# Binder substitutions against a Brachionus Tse2 domain protein

The target is a Tse2 ADP-ribosyltransferase toxin domain-containing protein from Brachionus.

Target sequence: MNYQKLLGRYTKAFPITLFRFQSRSEVKLREFIRQQQKNLPSFDFRLMSDGLIHPMTTDQFIQPNGMSLRPAGNTLETLLKSFRGKYIYMVKEGTAIPDNLVLLHEHTDHYSLQTSIQCSEKDLNENLTRFLKENASLLSKEQCYSLIQETKNK

Starting minibinder: DELAEFFASFNDPDVEGDVAVIVFRRALKSGNKRIARKYLALAKRSYSSGEHEEFLKKLQKKLDQ

Here is the predicted structure of the unmutated complex.
Amino acid sequence: MNYQKLLGRYTKAFPITLFRFQSRSEVKLREFIRQQQKNLPSFDFRLMSDGLIHPMTTDQFIQPNGMSLRPAGNTLETLLKSFRGKYIYMVKEGTAIPDNLVLLHEHTDHYSLQTSIQCSEKDLNENLTRFLKENASLLSKEQCYSLIQETKNK
Amino acid sequence: DELAEFFASFNDPDVEGDVAVIVFRRALKSGNKRIARKYLALAKRSYSSGEHEEFLKKLQKKLDQ
Repeated sequence: MNYQKLLGRYTKAFPITLFRFQSRSEVKLREFIRQQQKNLPSFDFRLMSDGLIHPMTTDQFIQPNGMSLRPAGNTLETLLKSFRGKYIYMVKEGTAIPDNLVLLHEHTDHYSLQTSIQCSEKDLNENLTRFLKENASLLSKEQCYSLIQETKNK
Repeated sequence: DELAEFFASFNDPDVEGDVAVIVFRRALKSGNKRIARKYLALAKRSYSSGEHEEFLKKLQKKLDQ
């Protein structure tokens, strides 16, 4: 599969420290059809005709298709001011990427951790949740703010 | 809409709601009630549960002033 407009594709390790803000501890990505049925415009993945999520290496691949992360910077700082949830995950540079996942640098400061294999919605959410539980640090807002400021002062 | 695509890229409904509130507050401060109304509506649709209902009522009151 040729996805030639990516800024980067990583199968081994995180190239930089990335952050994810969530309202719950588990990952629950939003399926396209169910979001349309609720008259909601946002979605995170589609199910193909076989009932599965397809990785970028298949002909049926369509974006969006995964879990978003961002590096420290103005976007995260702005979000931190308004964020009302409990879960701020940090995944450090060098963190290993499991064989069933791939990290894509899609554009600007937007990264997406996606399935590298065909899988069900349940499997993707479980695999991403396990990844965060095993590999991320859970930060307070104060800790996150401090790290963002360190990045700006370097 | 660039802002809608930006909001969707956080793929968490409560985070999208929080970002919509940022835009709402900036629009309200600048006197643009049409944009403020649009983004308060977006926040209401984005939040996943009733946990934010009292917060949203307070924002609605500020808009109605």

None of these binders has been made or tested; all structures and binding effects are computed predictions.

## Variant 1

Q: What consequence do the binder substitutions V15P and E16R have for binding?

A: Predicted binding weakens, so the starting design remains the incumbent, the best so far and the basis for the next variant. Its loop residue V15 rests against target F21, L79 and F83, while E16 in helix 2 forms a salt bridge with target R30. Arginine could repel R30 and proline could distort the loop, but the variant has no reliable pose to confirm either.

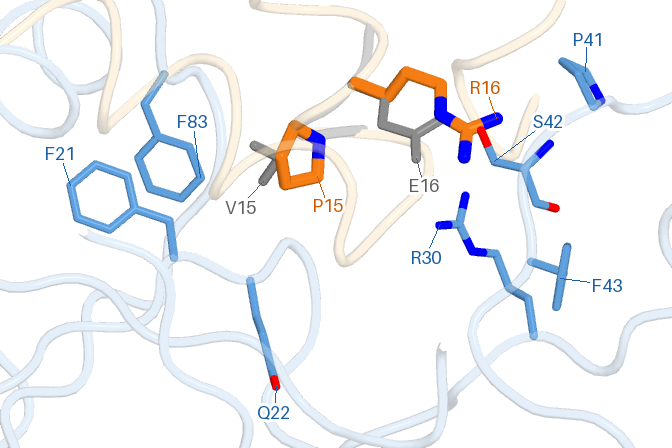
V15P and E16R on the incumbent's pose near target F21, R30 and F83, with old side chains gray, new ones orange and target residues blue. Dashes in these pictures mark polar contacts in a single prediction; some don't hold up in repeat predictions, and the text doesn't count them.

## Variant 2

Q: If we swap in E16I and F55E, does the binder hold onto the target any differently?

A: Yes, it is predicted to lose some hold, and the incumbent stays. Isoleucine cannot reproduce E16's salt bridge to target R30 or hydrogen bond to target S42. In helix 4, glutamate replaces a ring lying against target R84. Either loss could matter, though the new placement is uncertain.

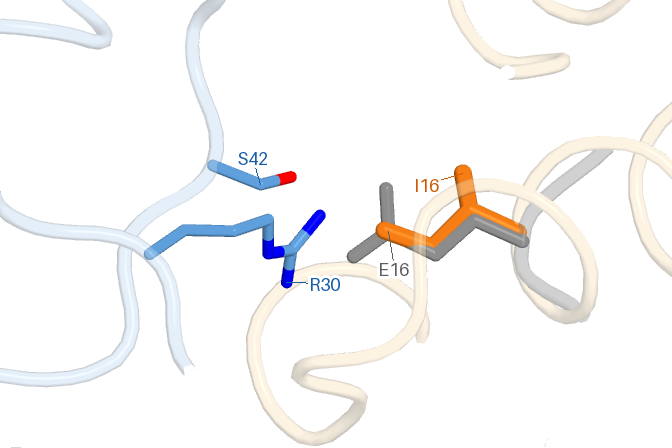
E16I on the incumbent's pose, beside target R30 and S42.

## Variant 3

Q: After F10Y and F55I, how well does this binder bind?

A: Less well than the incumbent, by prediction, so both are dropped. Binder F10 in helix 1 nestles against target R70, T75 and L79. An added hydroxyl may fit poorly there, and isoleucine lacks F55's flat face for target R84. Without a dependable pose, both ideas remain inferences.

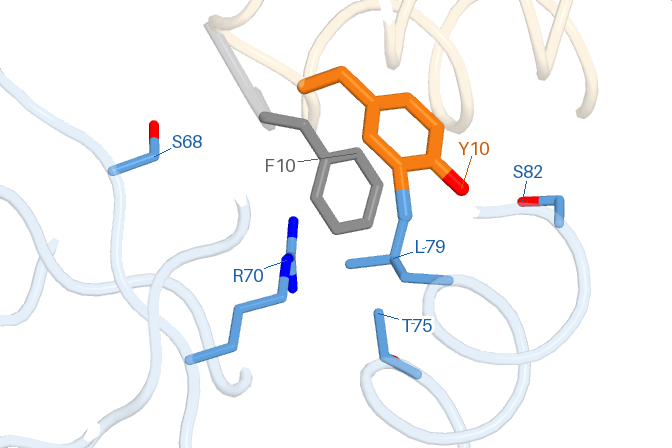
F10Y near target R70, T75 and L79.

## Variant 4

Q: Might the F6Y, S9T and V19A variant be expected to bind more poorly?

A: Yes, poorer binding is expected, and none is kept. In the incumbent's helix 1, F6 leans on target T75 and S9 hydrogen-bonds to target R70; in helix 2, V19 grazes target L79. Threonine's branching might strain the helix, but the substitutions' effects cannot be separated.

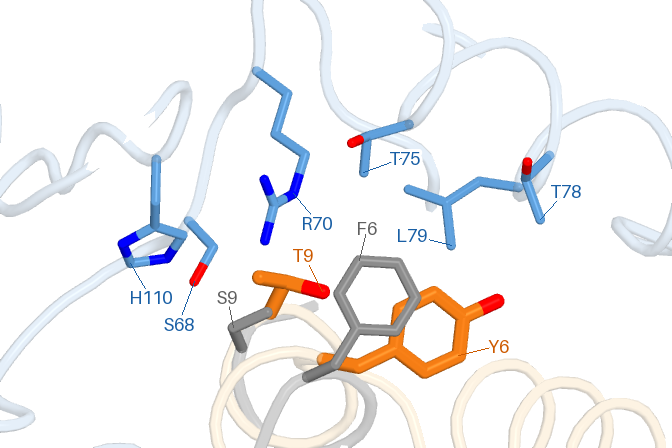
S9T and F6Y near target S68, R70, T75 and H110.

## Variant 5

Q: What do F10L and E16Q do to binding?

A: Computed binding becomes weaker, and the incumbent stands. Leucine offers target T75 and L79 less surface than phenylalanine, while glutamine can hydrogen-bond but has no charge to pair with target R30. These are plausible costs, although the variant's contacts are unresolved.

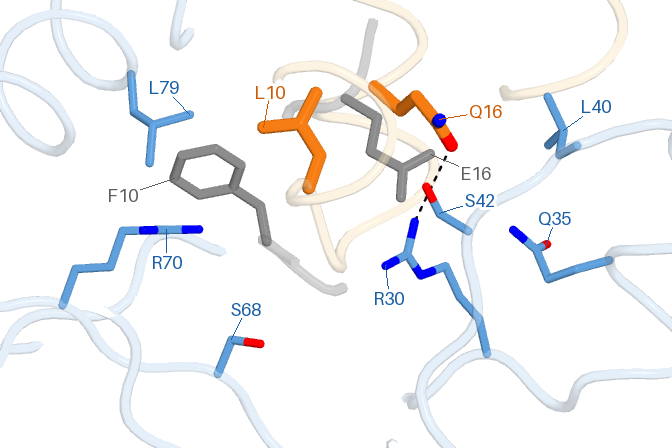
F10L and E16Q near target R30, S42, R70 and L79.

## Variant 6

Q: With F10L, E16Q and V19A swapped in, does the binder hold on any differently?

A: Not really; the predicted hold is about the same, so the incumbent stays. Only V19A, which trims a side chain near target L79, separates this from variant 5. Alanine's preference for helices might compensate, yet it also appears in the poorer variant 4. The contacts do not explain the recovery.

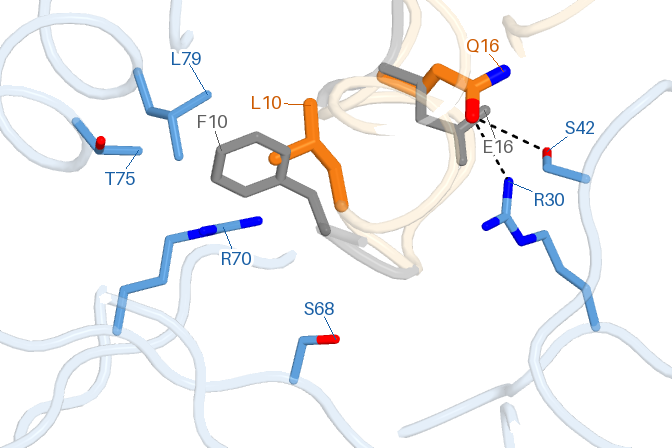
F10L and E16Q near target R30, S42, T75 and L79.

## Variant 7

Q: After F10Q and D18Y, how well does the binder bind?

A: Probably less well, the prediction says, and neither is kept. Glutamine puts a polar group by hydrophobic target L79. Binder D18 in helix 2 fits against target S82, F83 and R84 and hydrogen-bonds to R84's backbone, an arrangement that bulky tyrosine may disrupt.

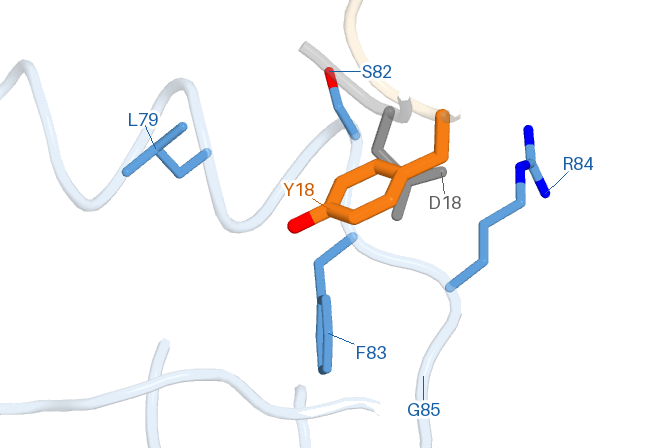
D18Y near target S82, F83 and R84.

## Variant 8

Q: Might D14E with Y47F be expected to bind more poorly?

A: Yes, weaker binding is predicted, leaving the incumbent in place. Both are loop positions: D14 hydrogen-bonds to target S23, and Y47 brushes target R84. The variant lengthens the acid and removes the ring's hydroxyl, but its pose is too uncertain to show which matters.

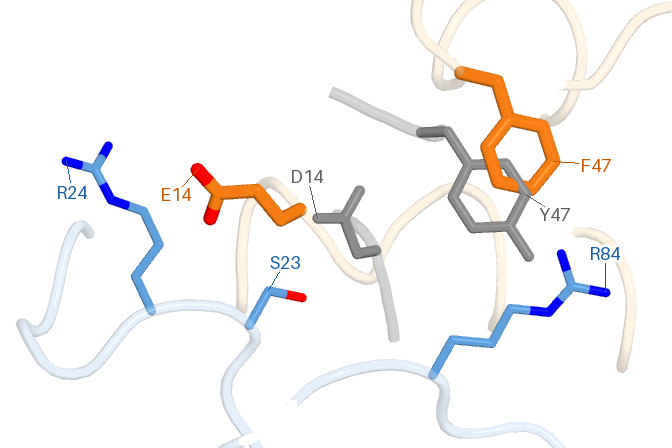
D14E and Y47F near target S23, R24 and R84.

## Variant 9

Q: What consequence do D18E, I22F and R26D have for binding?

A: Modelled binding weakens, and all three are discarded. Along binder helix 2, D18 bonds to the backbone of target R84, I22 sits against target T78 and S82, and R26 skims T78. Larger side chains at 18 and 22 may crowd this surface, and the charge reversal at 26 could contribute.

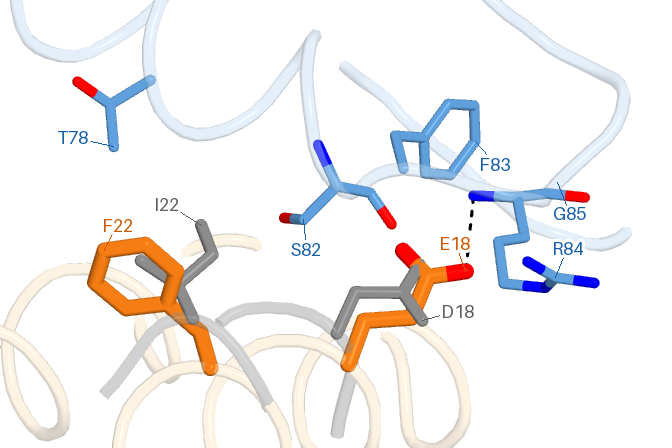
D18E and I22F near target T78, S82 and R84.

## Variant 10

Q: If we swap in F10L, E16Q and H52N, does the binder's hold change?

A: Yes, it is expected to loosen, so the incumbent remains. As in variant 5, the binder gives up a ring by target L79 and a charge by target R30. Replacing loop residue H52, in only marginal contact with target R84, apparently fails to compensate.

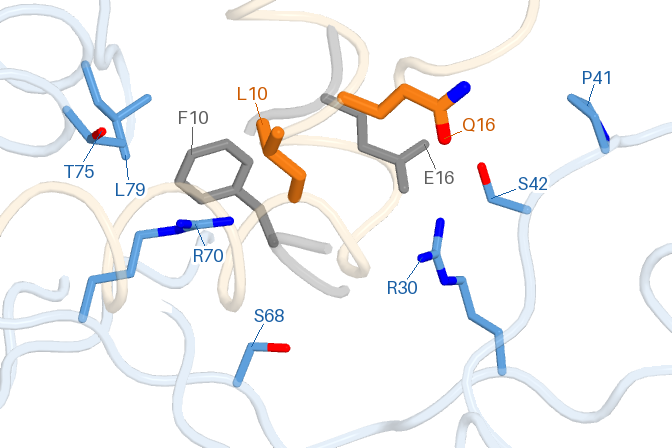
F10L and E16Q on the incumbent's pose, near target R30, S42 and L79.

## Variant 11

Q: After F10Y, N11W and E16D, how well does this binder bind?

A: About as well as before, by prediction, and the incumbent is retained. Binder loop residue N11 hydrogen-bonds to target R20, G66 and S68, a network tryptophan is unlikely to reproduce. E16D keeps the charge with less reach, and F10Y adds a hydroxyl. With no settled pose, the tolerance is unexplained.

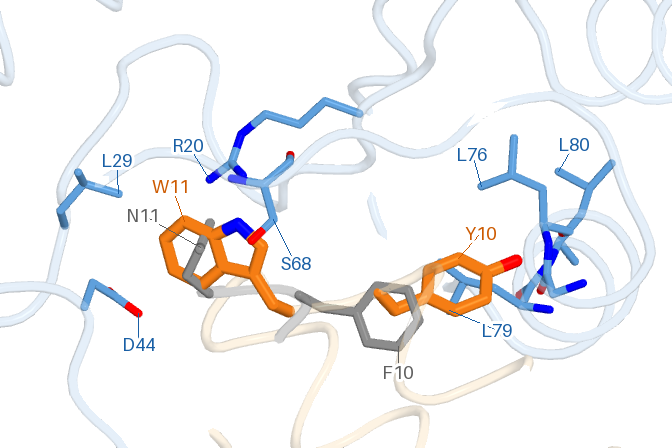
N11W and F10Y on the incumbent's pose, near target R20, S68 and L79.

## Variant 12

Q: Might the N11W and D14K variant bind more poorly?

A: No; predicted binding is similar, and the incumbent stays. The binder adopts a different pose. W11 loses asparagine's hydrogen bonds and only grazes target F21, Q22 and S23. Position 14 leaves target S23 to lie against target R30, bonding to it through the binder's backbone. The new arrangement may offset the losses.

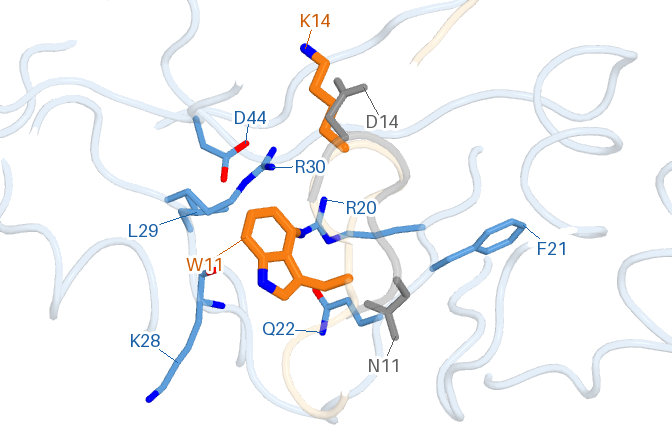
N11W and D14K near target F21, Q22 and R30, with the old binder laid onto the new pose.

## Variant 13

Q: What effect do D14S, D18E and H52K have on binding?

A: Predicted binding becomes weaker, so none carries forward. Serine removes the acid by target S23, glutamate lengthens the side chain bonded to target R84's backbone, and lysine brings positive charge near that arginine. Poor fit or repulsion is possible, but the variant cannot be placed reliably.

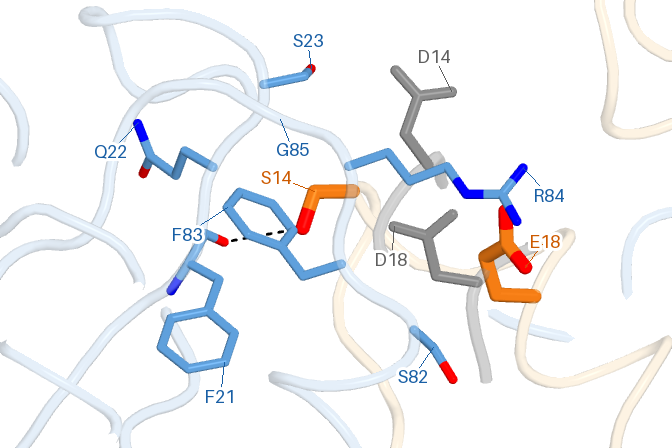
D18E and D14S near target S23, S82 and R84.

## Variant 14

Q: If we swap in V15F and D18S, does the binder hold on any differently?

A: Yes, its modelled hold slackens, and both are dropped. Phenylalanine may be too large for valine's place among target F21, L79 and F83, while serine may fall short of target R84's backbone. No trustworthy pose distinguishes these possibilities.

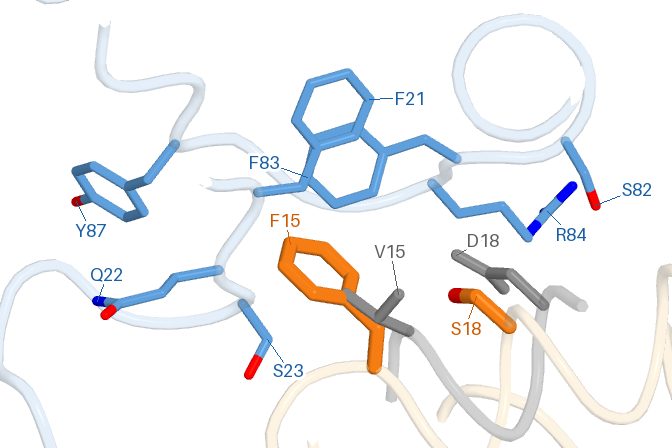
V15F and D18S on the incumbent's pose, near target F21, F83 and R84.

## Variant 15

Q: After D14E, H52N and K57A, how well does this binder bind?

A: Far better, according to the prediction, and it becomes the incumbent. In a shifted pose, the longer E14 forms a salt bridge with target R30, lies against target R20 and Q22, and bonds to target S23's backbone. N52 turns a glancing contact with target R84 into packing and a hydrogen bond. Position 57 in helix 4 has no persistent target contact before or after.

Elsewhere, binder F7 gains target P41, and binder D12 pairs with target R20 while nearing the like-charged target D44. Binder F6 leaves target T75, and S9 loses its bonds to target S68 and R70. D14E and H52N each appear in an earlier losing variant, so the gain may depend on the combination.

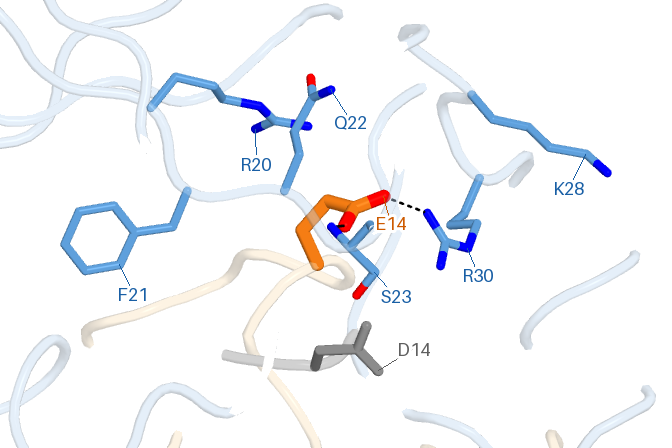
D14E near target R20, Q22, S23 and R30, with the old binder laid onto the new pose.

## Variant 16

Q: Might adding E5A, F10L and L59A be expected to weaken binding?

A: Yes, poorer binding is expected, so variant 15 stands. L10 keeps the binder's backbone hydrogen bond to target R70 but loses the packing against target T75 and L79, a plausible cost. Binder E14 also slips off target R20. Positions 5 and 59 make no lasting target contact, so any effect there is probably indirect.

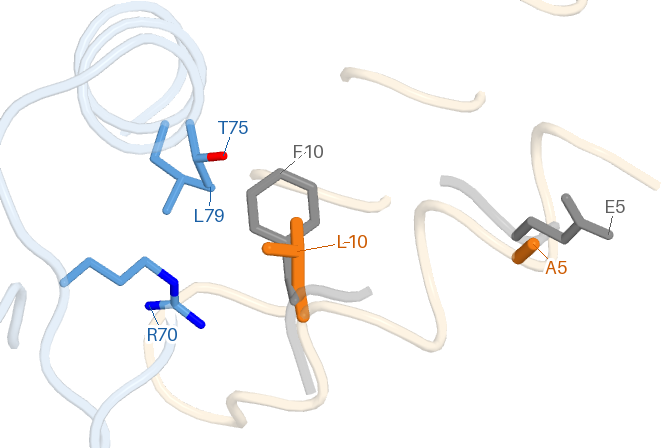
F10L and E5A, with target R70, T75 and L79.

## Variant 17

Q: What consequence do N11Q, D18N and R45K have for binding?

A: Predicted binding becomes far weaker, and the incumbent stays. Its N11 now only brushes the target, D18 bonds to target R84's backbone, and R45 in helix 3 lies against target N39 and bonds to its backbone. Losing aspartate's charge or arginine's broad hydrogen-bonding group may matter, but no clear pose reveals the cause.

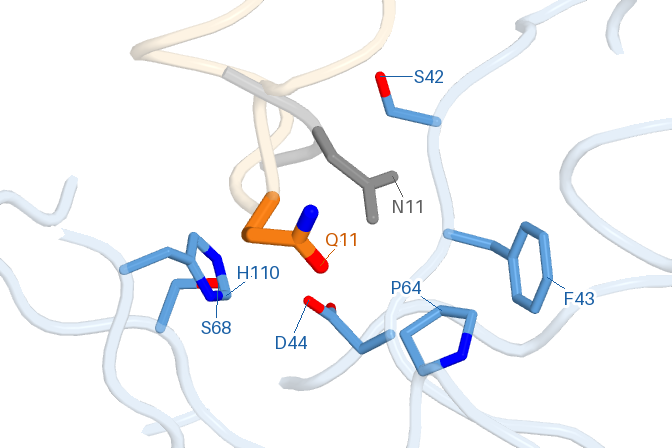
N11Q on the incumbent's pose, near target S42, F43 and S68.

## Variant 18

Q: If we swap in F10I and R34E, does the binder hold on any differently?

A: Yes, it is predicted to hold on better, and both join the incumbent. I10 keeps the backbone bond to target R70 and, unlike leucine in variant 16, still rests on target L79, though it too gives up T75. Binder D12, E14 and V15 lose packing with target S68, R20 and L79, respectively, so contacts alone do not explain the gain. Position 34 in helix 3 has no steady target contact, but its charge reversal might suit this arginine-rich site from a distance.

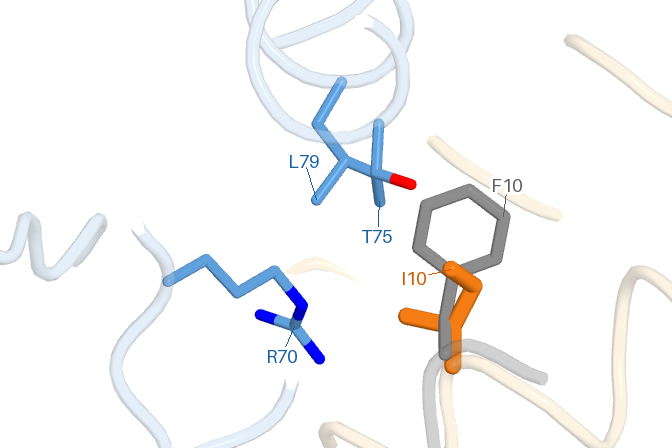
F10I near target R70, T75 and L79.

## Variant 19

Q: After I22T and R45Y, how well does this binder bind?

A: Far less well, by prediction, so neither is kept. Threonine offers target T78 and S82 less nonpolar surface, and tyrosine may not reproduce R45's bond to target N39's backbone. The pose is uncertain, and either substitution could be responsible.

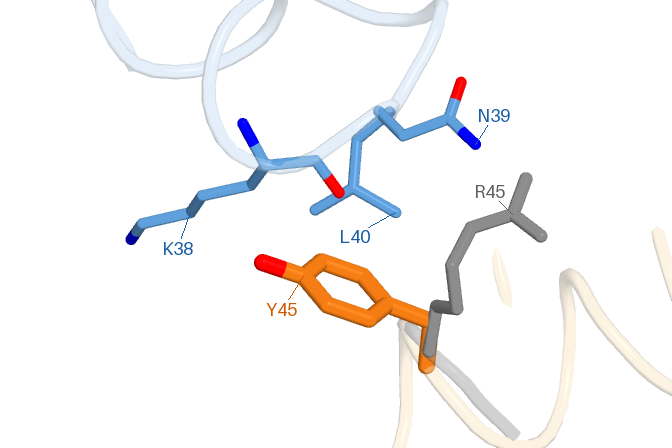
R45Y on the incumbent's pose, near target K38, N39 and L40.

## What the predictions favor

The best design is variant 18, which carries F10I, D14E, R34E, H52N and K57A and is predicted to bind far better than the start, with a confidently modelled interface.

Final sequence: DELAEFFASINDPEVEGDVAVIVFRRALKSGNKEIARKYLALAKRSYSSGENEEFLAKLQKKLDQ

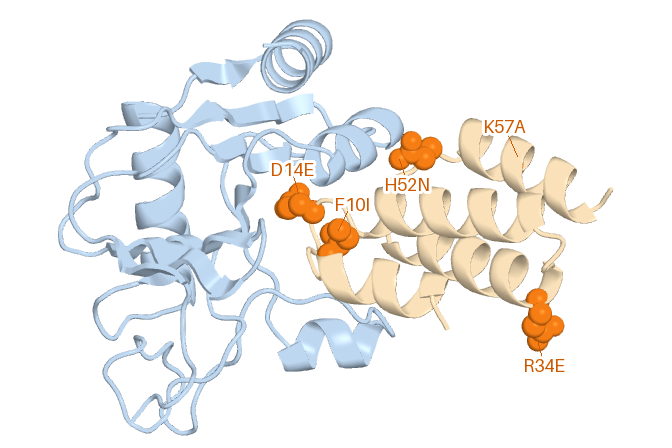
The final complex, with the target pale blue, the binder pale orange and side chains that differ from the start as orange spheres.

The predictions favor acidic side chains in the binder's first loop and early helix 2: E14 for target S23 and R30, E16 for target S42, and D18 for target R84's backbone. Binder D12 ends up paired with target R70, while N11 bonds to target F43's backbone and P13 packs alongside.

They also favor medium-sized hydrophobic residues: I10 on target L79, V15 on target F21 and F83, and I22 on target T78 and S82. Binder F7 and L42 cover target P41, R45 engages target N39, and polar N52 joins aromatic F55 at target R84.

The predictions discourage replacing binder V15, D18, I22, R45 or F55, since every variant doing so fares worse, both R45 variants by a large margin. Those substitutions always come with others, so these cautions do not prove any single residue essential.